# Designing a minibinder for a general stress protein

The target is the general stress protein FMN-binding split barrel domain-containing protein from Bacteroidota.

Target sequence: MGQAQSPHKDLNGQEAIETIKKLTEKAGVCFFVTNIGKNAHSIPMSLQEVDEEGTLWFISSSESTHNENLAKDNTAQLYFLNNSSYEYVFIQGKAEVSKDRALIEKYYSHFADAWFDGKDDPRITVIGVKPDDGYYYETKDNKVFAMAKMVFAAVTGAKTEDGGVEGGLNV

Starting binder: SEERKKDLADLAEQLSANMLKPALGLDPDDFDVEVSAKEIKDKNGETQYKVSVVFDSDRLTHEADYLFNEDGELLAIGPV

The two are predicted to dock like this:
């Protein structure tokens, strides 16, 4: 089987969206990181959907630290792991926190009952993350086996440095 | 029970620690760890355990809440 050499390719626009939708929904949960470049705050968060425009949707609480952080700096970093297949997705984007009733009705599920007093709980928020860029990579024998840089429609010509994806969190 | 709380606290800490390196590229040994477990009741009066885990460092704080049923099965991960 192939070894340390991995193909690089770039995914743009709709291809990037389709790729992240497949891989992030397979993973289901990410490490959601806010307050980037300071004392960053990380929590596990369950992905509800990647929609046709590439927005990643989450249910959250207005009382959480990450909601407070996003009000001050809406940059979010998302780390999705498919440990059984050794596939990993990193996404950086801009988050919008909302109490829109239609979005809450759409994304609220019985799993949220563990944290809320039903769908009318006044603490419920919905977070939509619009991706700017990211990386998909696979590991084998603790080495990167394949890697793809993804650029979403909002940014052309602006490149993210590669160094943080393989070696850790860029905070 | 106190024994179940300790077992689930140990499990939750291990689950969080095992994910720091692959998810964030961070060594759990570089963090100060605090774990607390509570026995609670769900809407039907059934016993559940909520375990809160905090990994704290100068550069990053990672926290997770784990909710287990009476049998020790994981029901949910938060916070939200």
């Amino acid at each position: 089987m192939g070894q340390a050499q991995s193909p690089h390719k770039d995914l743009n626009g709709q291809e990037a969206i389709e790729t992240i939708k497949k891989l992030t929904e397979k993973a289901g949960v990410c490490f959601f990181v806010t307050n980037i470049g300071k004392n960053a705050h990380s929590i596990p968060m369950s992905l509800q959907e990647v929609d046709e425009e590439g927005t990643l949707w989450f249910i959250s609480s207005s009382e959480s630290t990450h909601n407070e952080n996003l009000a001050k700096d809406n940059t979010a970093q998302l780390y999705f792991l498919n440990n059984s297949s050794y596939e990993y997705v990193f996404i950086q984007g801009k988050a919008e926190v909302s109490k829109d009733r239609a979005l809450i009705e759409k994304y609220y599920s019985h799993f949220a009952d563990a944290w809320f007093d039903g769908k009318d709980d006044p603490r419920i928020t919905v977070i939509g993350v619009k991706p700017d860029d990211g990386y998909y990579y696979e590991t084998k024998d603790n080495k990167v086996f394949a890697m793809a840089k993804m650029v979403f429609a909002a940014v052309t010509g602006a490149k993210t440095e590669d160094g943080g994806v393989e070696g850790g969190l860029n905070v | 029970s106190e024994e179940r709380k300790k077992d689930l606290a140990d499990l939750a800490e291990q689950l969080s620690a095992n994910m720091l390196k692959p998810a964030l590229g961070l060594d759990p040994d570089d963090f100060d760890v605090e774990v607390s477990a509570k026995e609670i009741k769900d809407k039907n009066g059934e016993t559940q355990y909520k375990v809160s885990v905090v990994f704290d460092s100068d550069r990053l704080t990672h926290e997770a809440d784990y909710l287990f049923n009476e049998d020790g099965e994981l029901l949910a991960i938060g916070p939200v």

All structures and outcomes here are computed predictions about the interface, not measurements.

## The C-terminus, helix 1 and strand 3

Round 1 swaps the binder's C-terminal valine, V80S. The valine packs against target S60, W115 and F116, and its backbone hydrogen-bonds to target S60, S61 and H66. The predicted call is a loss against the incumbent, the best design so far. Serine holds no steady contact, probably because it lacks the nonpolar bulk to settle against the aromatic rings.

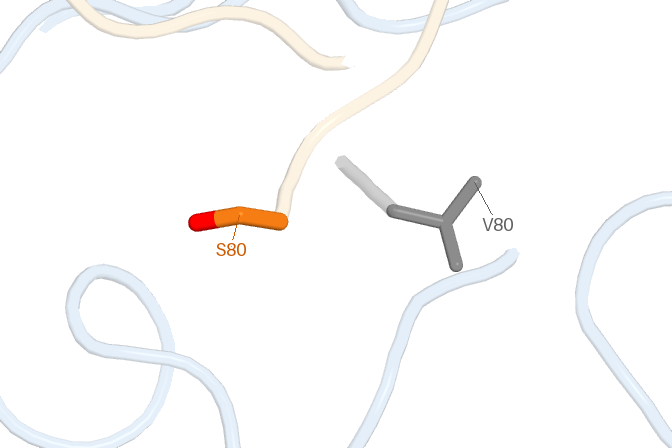
V80S, with the old binder overlaid on the new pose, old side chain gray and new orange; target residues, otherwise blue, are too distant to appear. These views use one predicted model apiece and draw its polar contacts as dashes; the text follows the consensus of the predictions, so the two can differ.

Round 2 pairs L24Y with V33I. In helix 1, L24 touches target F31, Y79 and L169, while V33, in strand 1, has no stable contact. This is probably a worse binder. The tyrosine hydrogen-bonds to target S42 but gives up L169, and I33 stays unengaged. Binder L60 also loses its packing on target S42, so the tyrosine may be crowding that spot.

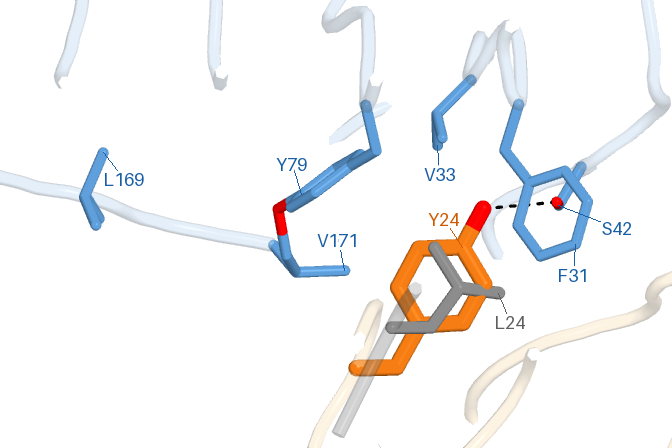
L24Y beside target F31, S42, Y79 and L169.

Round 3 combines L60Q and L67F in strand 3. L60 rests on target A40 and S42, and L67 on target A114. Introducing them sharply decreases predicted affinity, and no reliable pose emerges. A polar group in the leucine's seat or an oversized ring at 67 could be responsible.

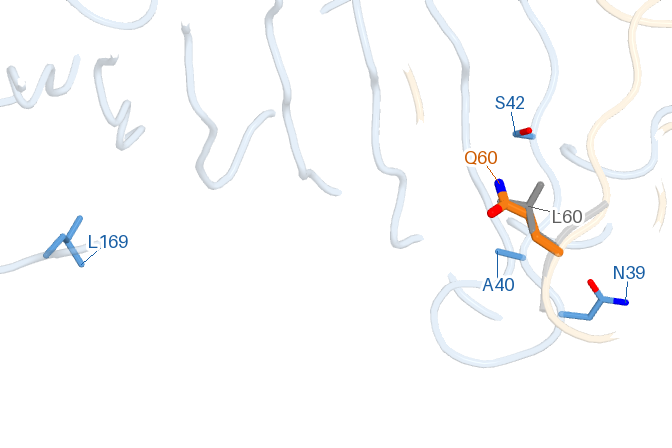
L60Q with target N39, A40, S42 and L169.

Round 4 tries M19R and R59N. In helix 1, M19 packs on target F31 and L81. R59, just before strand 3, pairs its backbone with target A40 and hydrogen-bonds to the backbone of target V171. The variant is expected to surpass the incumbent, and both swaps carry forward. R19 retains only F31 and N59 only the A40 pairing, so the contacts do not explain the gain.

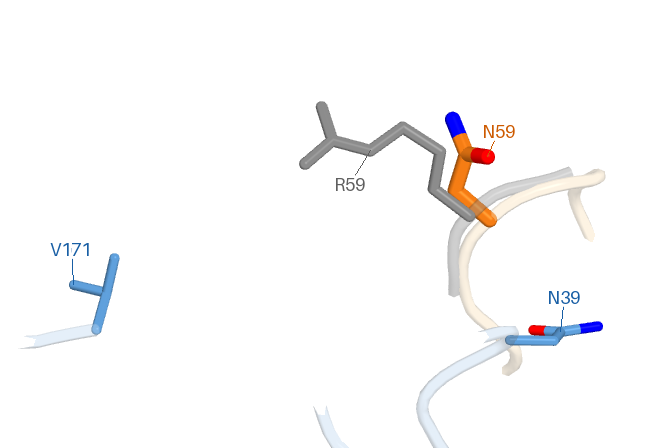
R59N near target N39 and V171.

Round 5 joins A23I to V80S. A23, in helix 1, touches target F31, and V80 sits against target W115 and F116. The predicted effect is unfavorable. The pose shifts, I23 meets target L81 instead, and S80 again disengages, which may account for much of the loss.

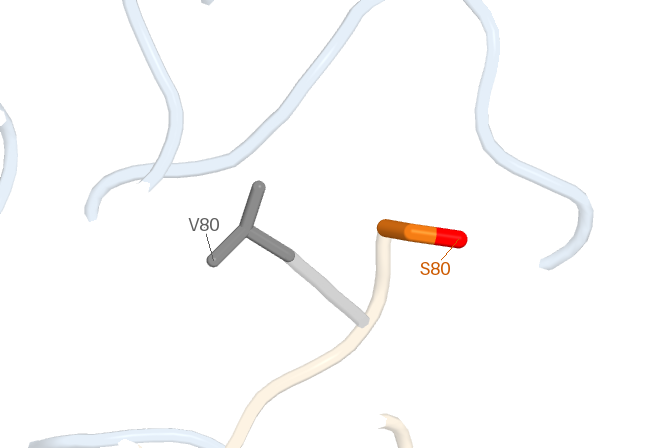
V80S, with the old binder overlaid on the new pose and no target residue near enough to draw.

Round 6 makes D58P and V80S. Loop residue D58 only grazes target N39, while V80 has its aromatic packing and backbone bonds. Predicted affinity trails the incumbent's. Proline likewise grazes N39, and serine merely brushes target S61 and W115. The missing valine is again the likelier cause.

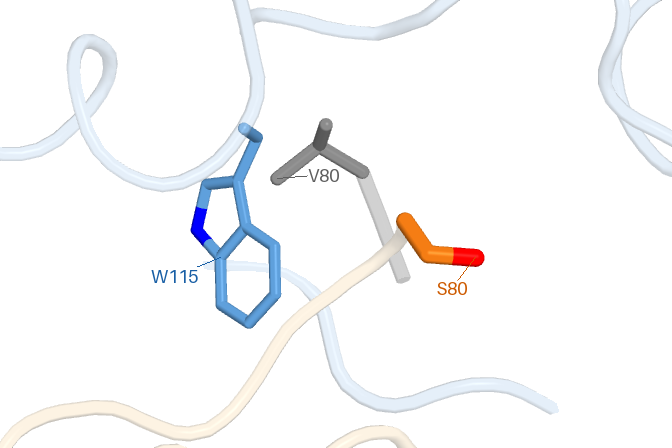
V80S near target W115, with the old binder overlaid on the new pose.

Round 7 couples A23I with H62N. A23 touches target F31, and H62, in strand 3, packs on target F31, S42 and I43 and hydrogen-bonds to S42. The computed call is a loss. I23 reaches both F31 and target L81, but N62 keeps only a hydrogen bond to S42. The histidine ring probably supplies packing that an amide cannot, though neither swap is tested alone.

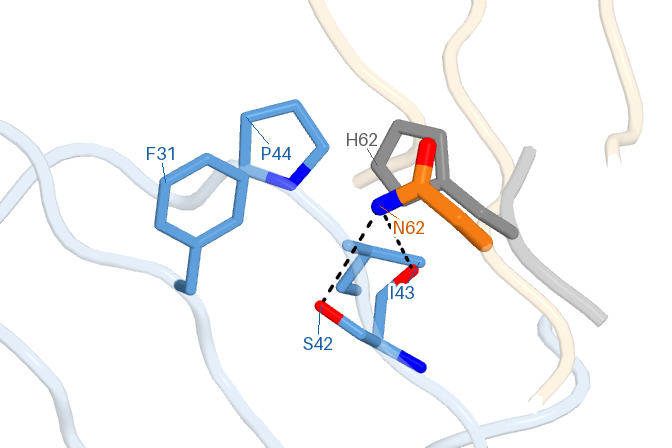
H62N among target F31, S42, I43 and P44.

Round 8 tests N59W, where the asparagine's only contact is backbone pairing with target A40. This is probably a neutral change, and N59 stays. Tryptophan preserves the pairing and reaches target F152 and A158, but binder E63 stops packing on target H41 and I43. The gains and losses may cancel.

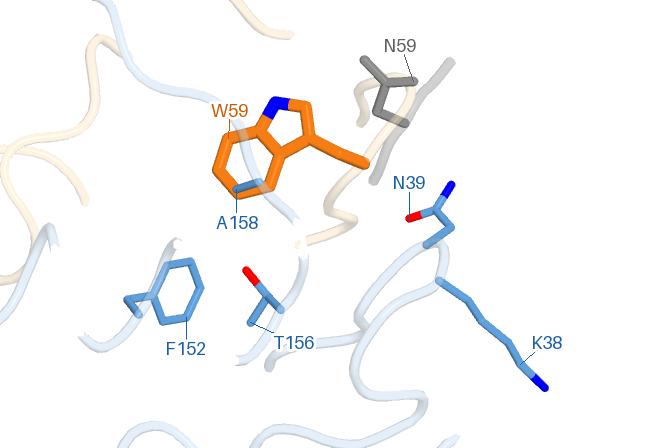
N59W with target N39, F152, T156 and A158.

## Strand 4 and the surface around target W115

Round 9 introduces G78L in strand 4, where glycine lies at the very edge of contact with target P44 and W115. Predicted affinity decreases. Leucine packs on W115, but binder A76 loses that ring and binder V80 loses its bond to target S60. The added bulk seems to wedge the surfaces apart.

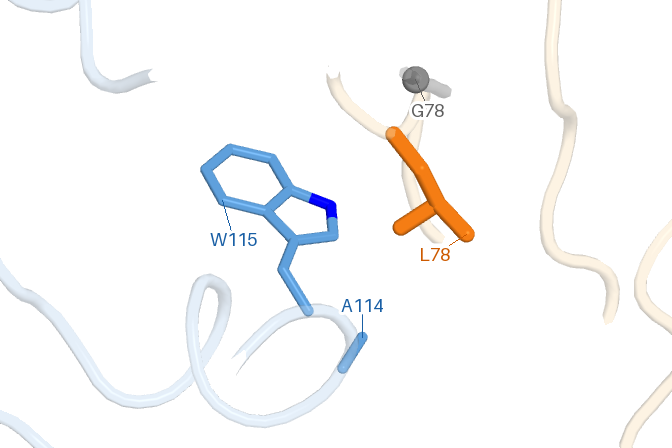
G78L beside target A114 and W115.

Round 10 brings R19M and A76Y. R19 touches target F31, and A76 lies against target W115. The variant is expected to fall far short of the incumbent. M19 keeps F31 and Y76 adds target F111, yet binder V80 loses backbone bonds to target S60 and S61. The large ring may displace the C-terminus, although reverting position 19 could also contribute.

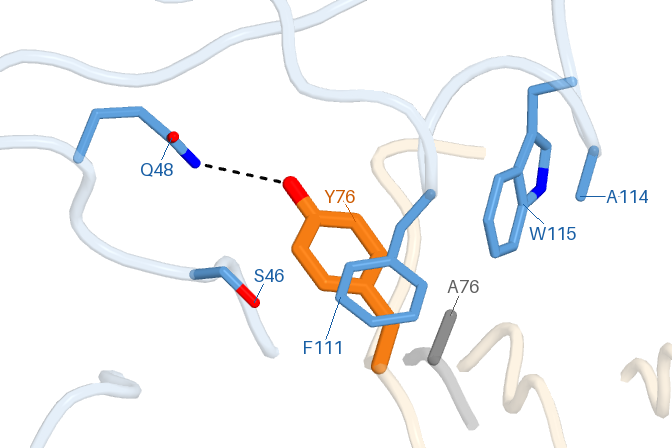
A76Y with target F111, A114 and W115.

Round 11 pairs R19L with I77E. R19 contacts target F31, and I77 covers target P44. The modelled effect is unfavorable. Both replacements keep those partners, but binder V80 again loses its bond to target S60. A carboxylate plausibly suits the nonpolar proline ring poorly, though the leucine may share the cost.

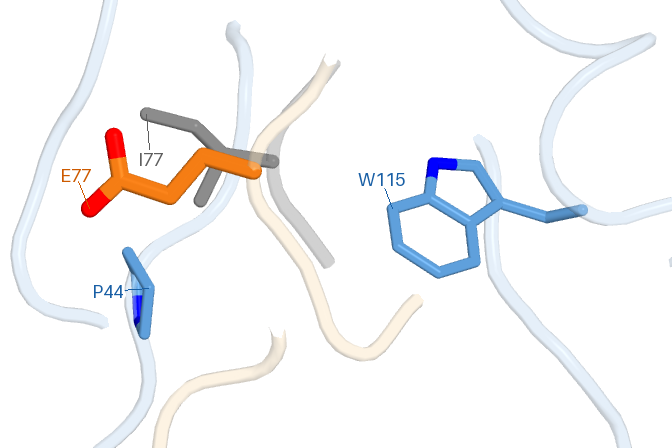
I77E near target P44 and W115.

## Helix 1 and the loops around it

Round 12 makes P22H and L60K. P22, in helix 1, packs on target L81, and L60 on target A40 and S42. Predicted affinity trails the incumbent's by a wide margin, with no dependable pose. As in round 3, a polar residue replaces L60, suggesting that this site needs a hydrophobic side chain, although each case includes another swap.

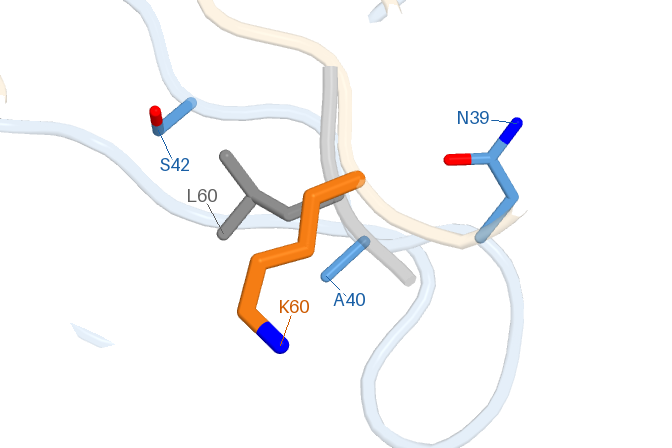
L60K with target N39, A40 and S42.

Round 13 tries L15I and P22A, both in helix 1. L15 has no lasting target contact, and P22 touches target L81. The predicted call is a gain, and both swaps enter the incumbent. I15 remains unengaged and A22 just skims target F145. Nearby, however, binder L24 trades target Y79 for F152, binder G25 pairs its backbone with target E161, and binder L26 meets target A158. Removing the proline may let this end of the helix settle differently.

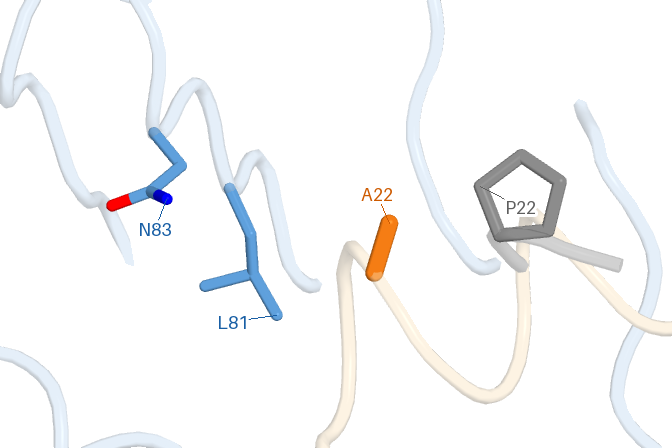
P22A near target L81 and N83.

Round 14 combines the loop swaps L26K and D58A. L26 packs on target A158 and T160, and D58 grazes target N39. This is probably a much worse binder. A58 still grazes N39, but K26 finds no steady partner, and the contacts of binder L24 with target F152 and binder G25 with target E161 disappear. The leucine may have helped hold that target segment close.

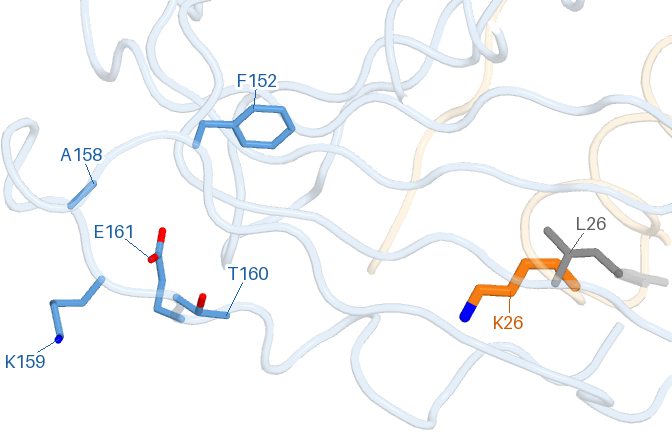
L26K with target F152, A158, T160 and E161.

Round 15 tests K50L and N59Q. K50, in strand 2, touches target W115, while N59 pairs with target A40 and packs on target G157. Introducing them lowers predicted affinity. L50 keeps W115 and Q59 keeps A40, but the pose moves and contacts with target F152, G157, A158 and E161 are lost. Glutamine may fit G157 less well, though round 8 suggests that size alone is no obstacle at 59.

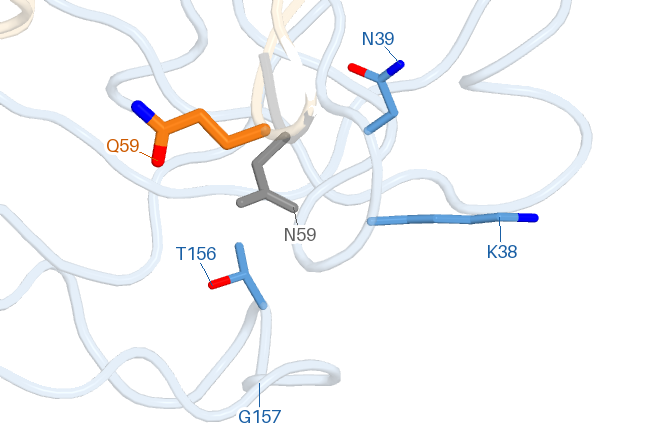
N59Q near target K38, N39, T156 and G157.

Round 16 makes K21L in helix 1, where the lysine packs on target E161. The variant is expected to surpass the incumbent, and the swap is kept. Leucine makes no steady contact itself, but binder L20 now packs on target F31, while binder L26 leaves target A158. The benefit appears indirect, perhaps a small adjustment of the helix.

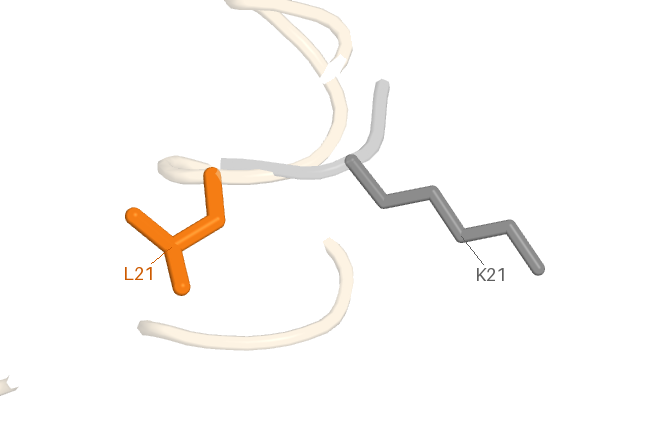
K21L, with the old binder overlaid on the new pose and no target residue close enough to show.

## What the target asks of a binder

The best design comes from round 16 and carries L15I, M19R, K21L, P22A and R59N. It is predicted to bind far better than the starting design, with a confidently modelled interface.

Final binder: SEERKKDLADLAEQISANRLLAALGLDPDDFDVEVSAKEIKDKNGETQYKVSVVFDSDNLTHEADYLFNEDGELLAIGPV

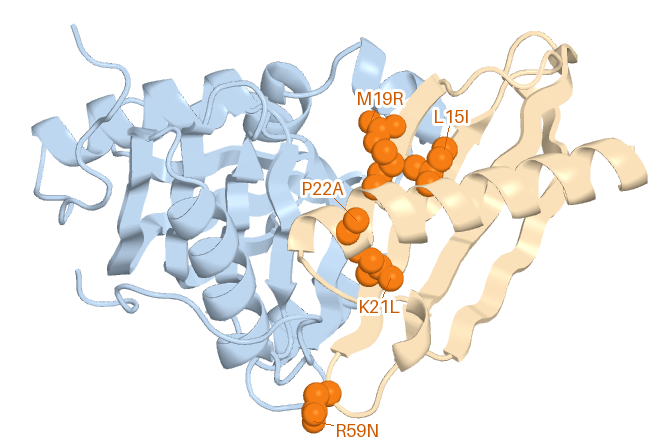
The final complex, target pale blue and binder pale orange, with side chains changed from the start as orange spheres.

The predictions favor backbone pairing of binder residues 59 to 63 along target N39 to S42. Within that stretch, they favor hydrophobic L60, which ends up against target A40, F152, T156 and A158, and the H62 ring against target F31. In helix 1, nonpolar L20, A23 and L24 cover target F31, and designs with L21, A22 and L26 fare best.

Around target W115, the predictions favor small residues at binder 76 and 78, nonpolar I77 over target P44, and V80 against target F111, W115 and F116 with its backbone bonds intact.

They argue against serine at binder 80, bulk at 76 or 78 and, less certainly because those swaps come paired, polar or charged side chains at 26, 60 and 77. A new contact offers little predicted benefit when it disturbs existing ones.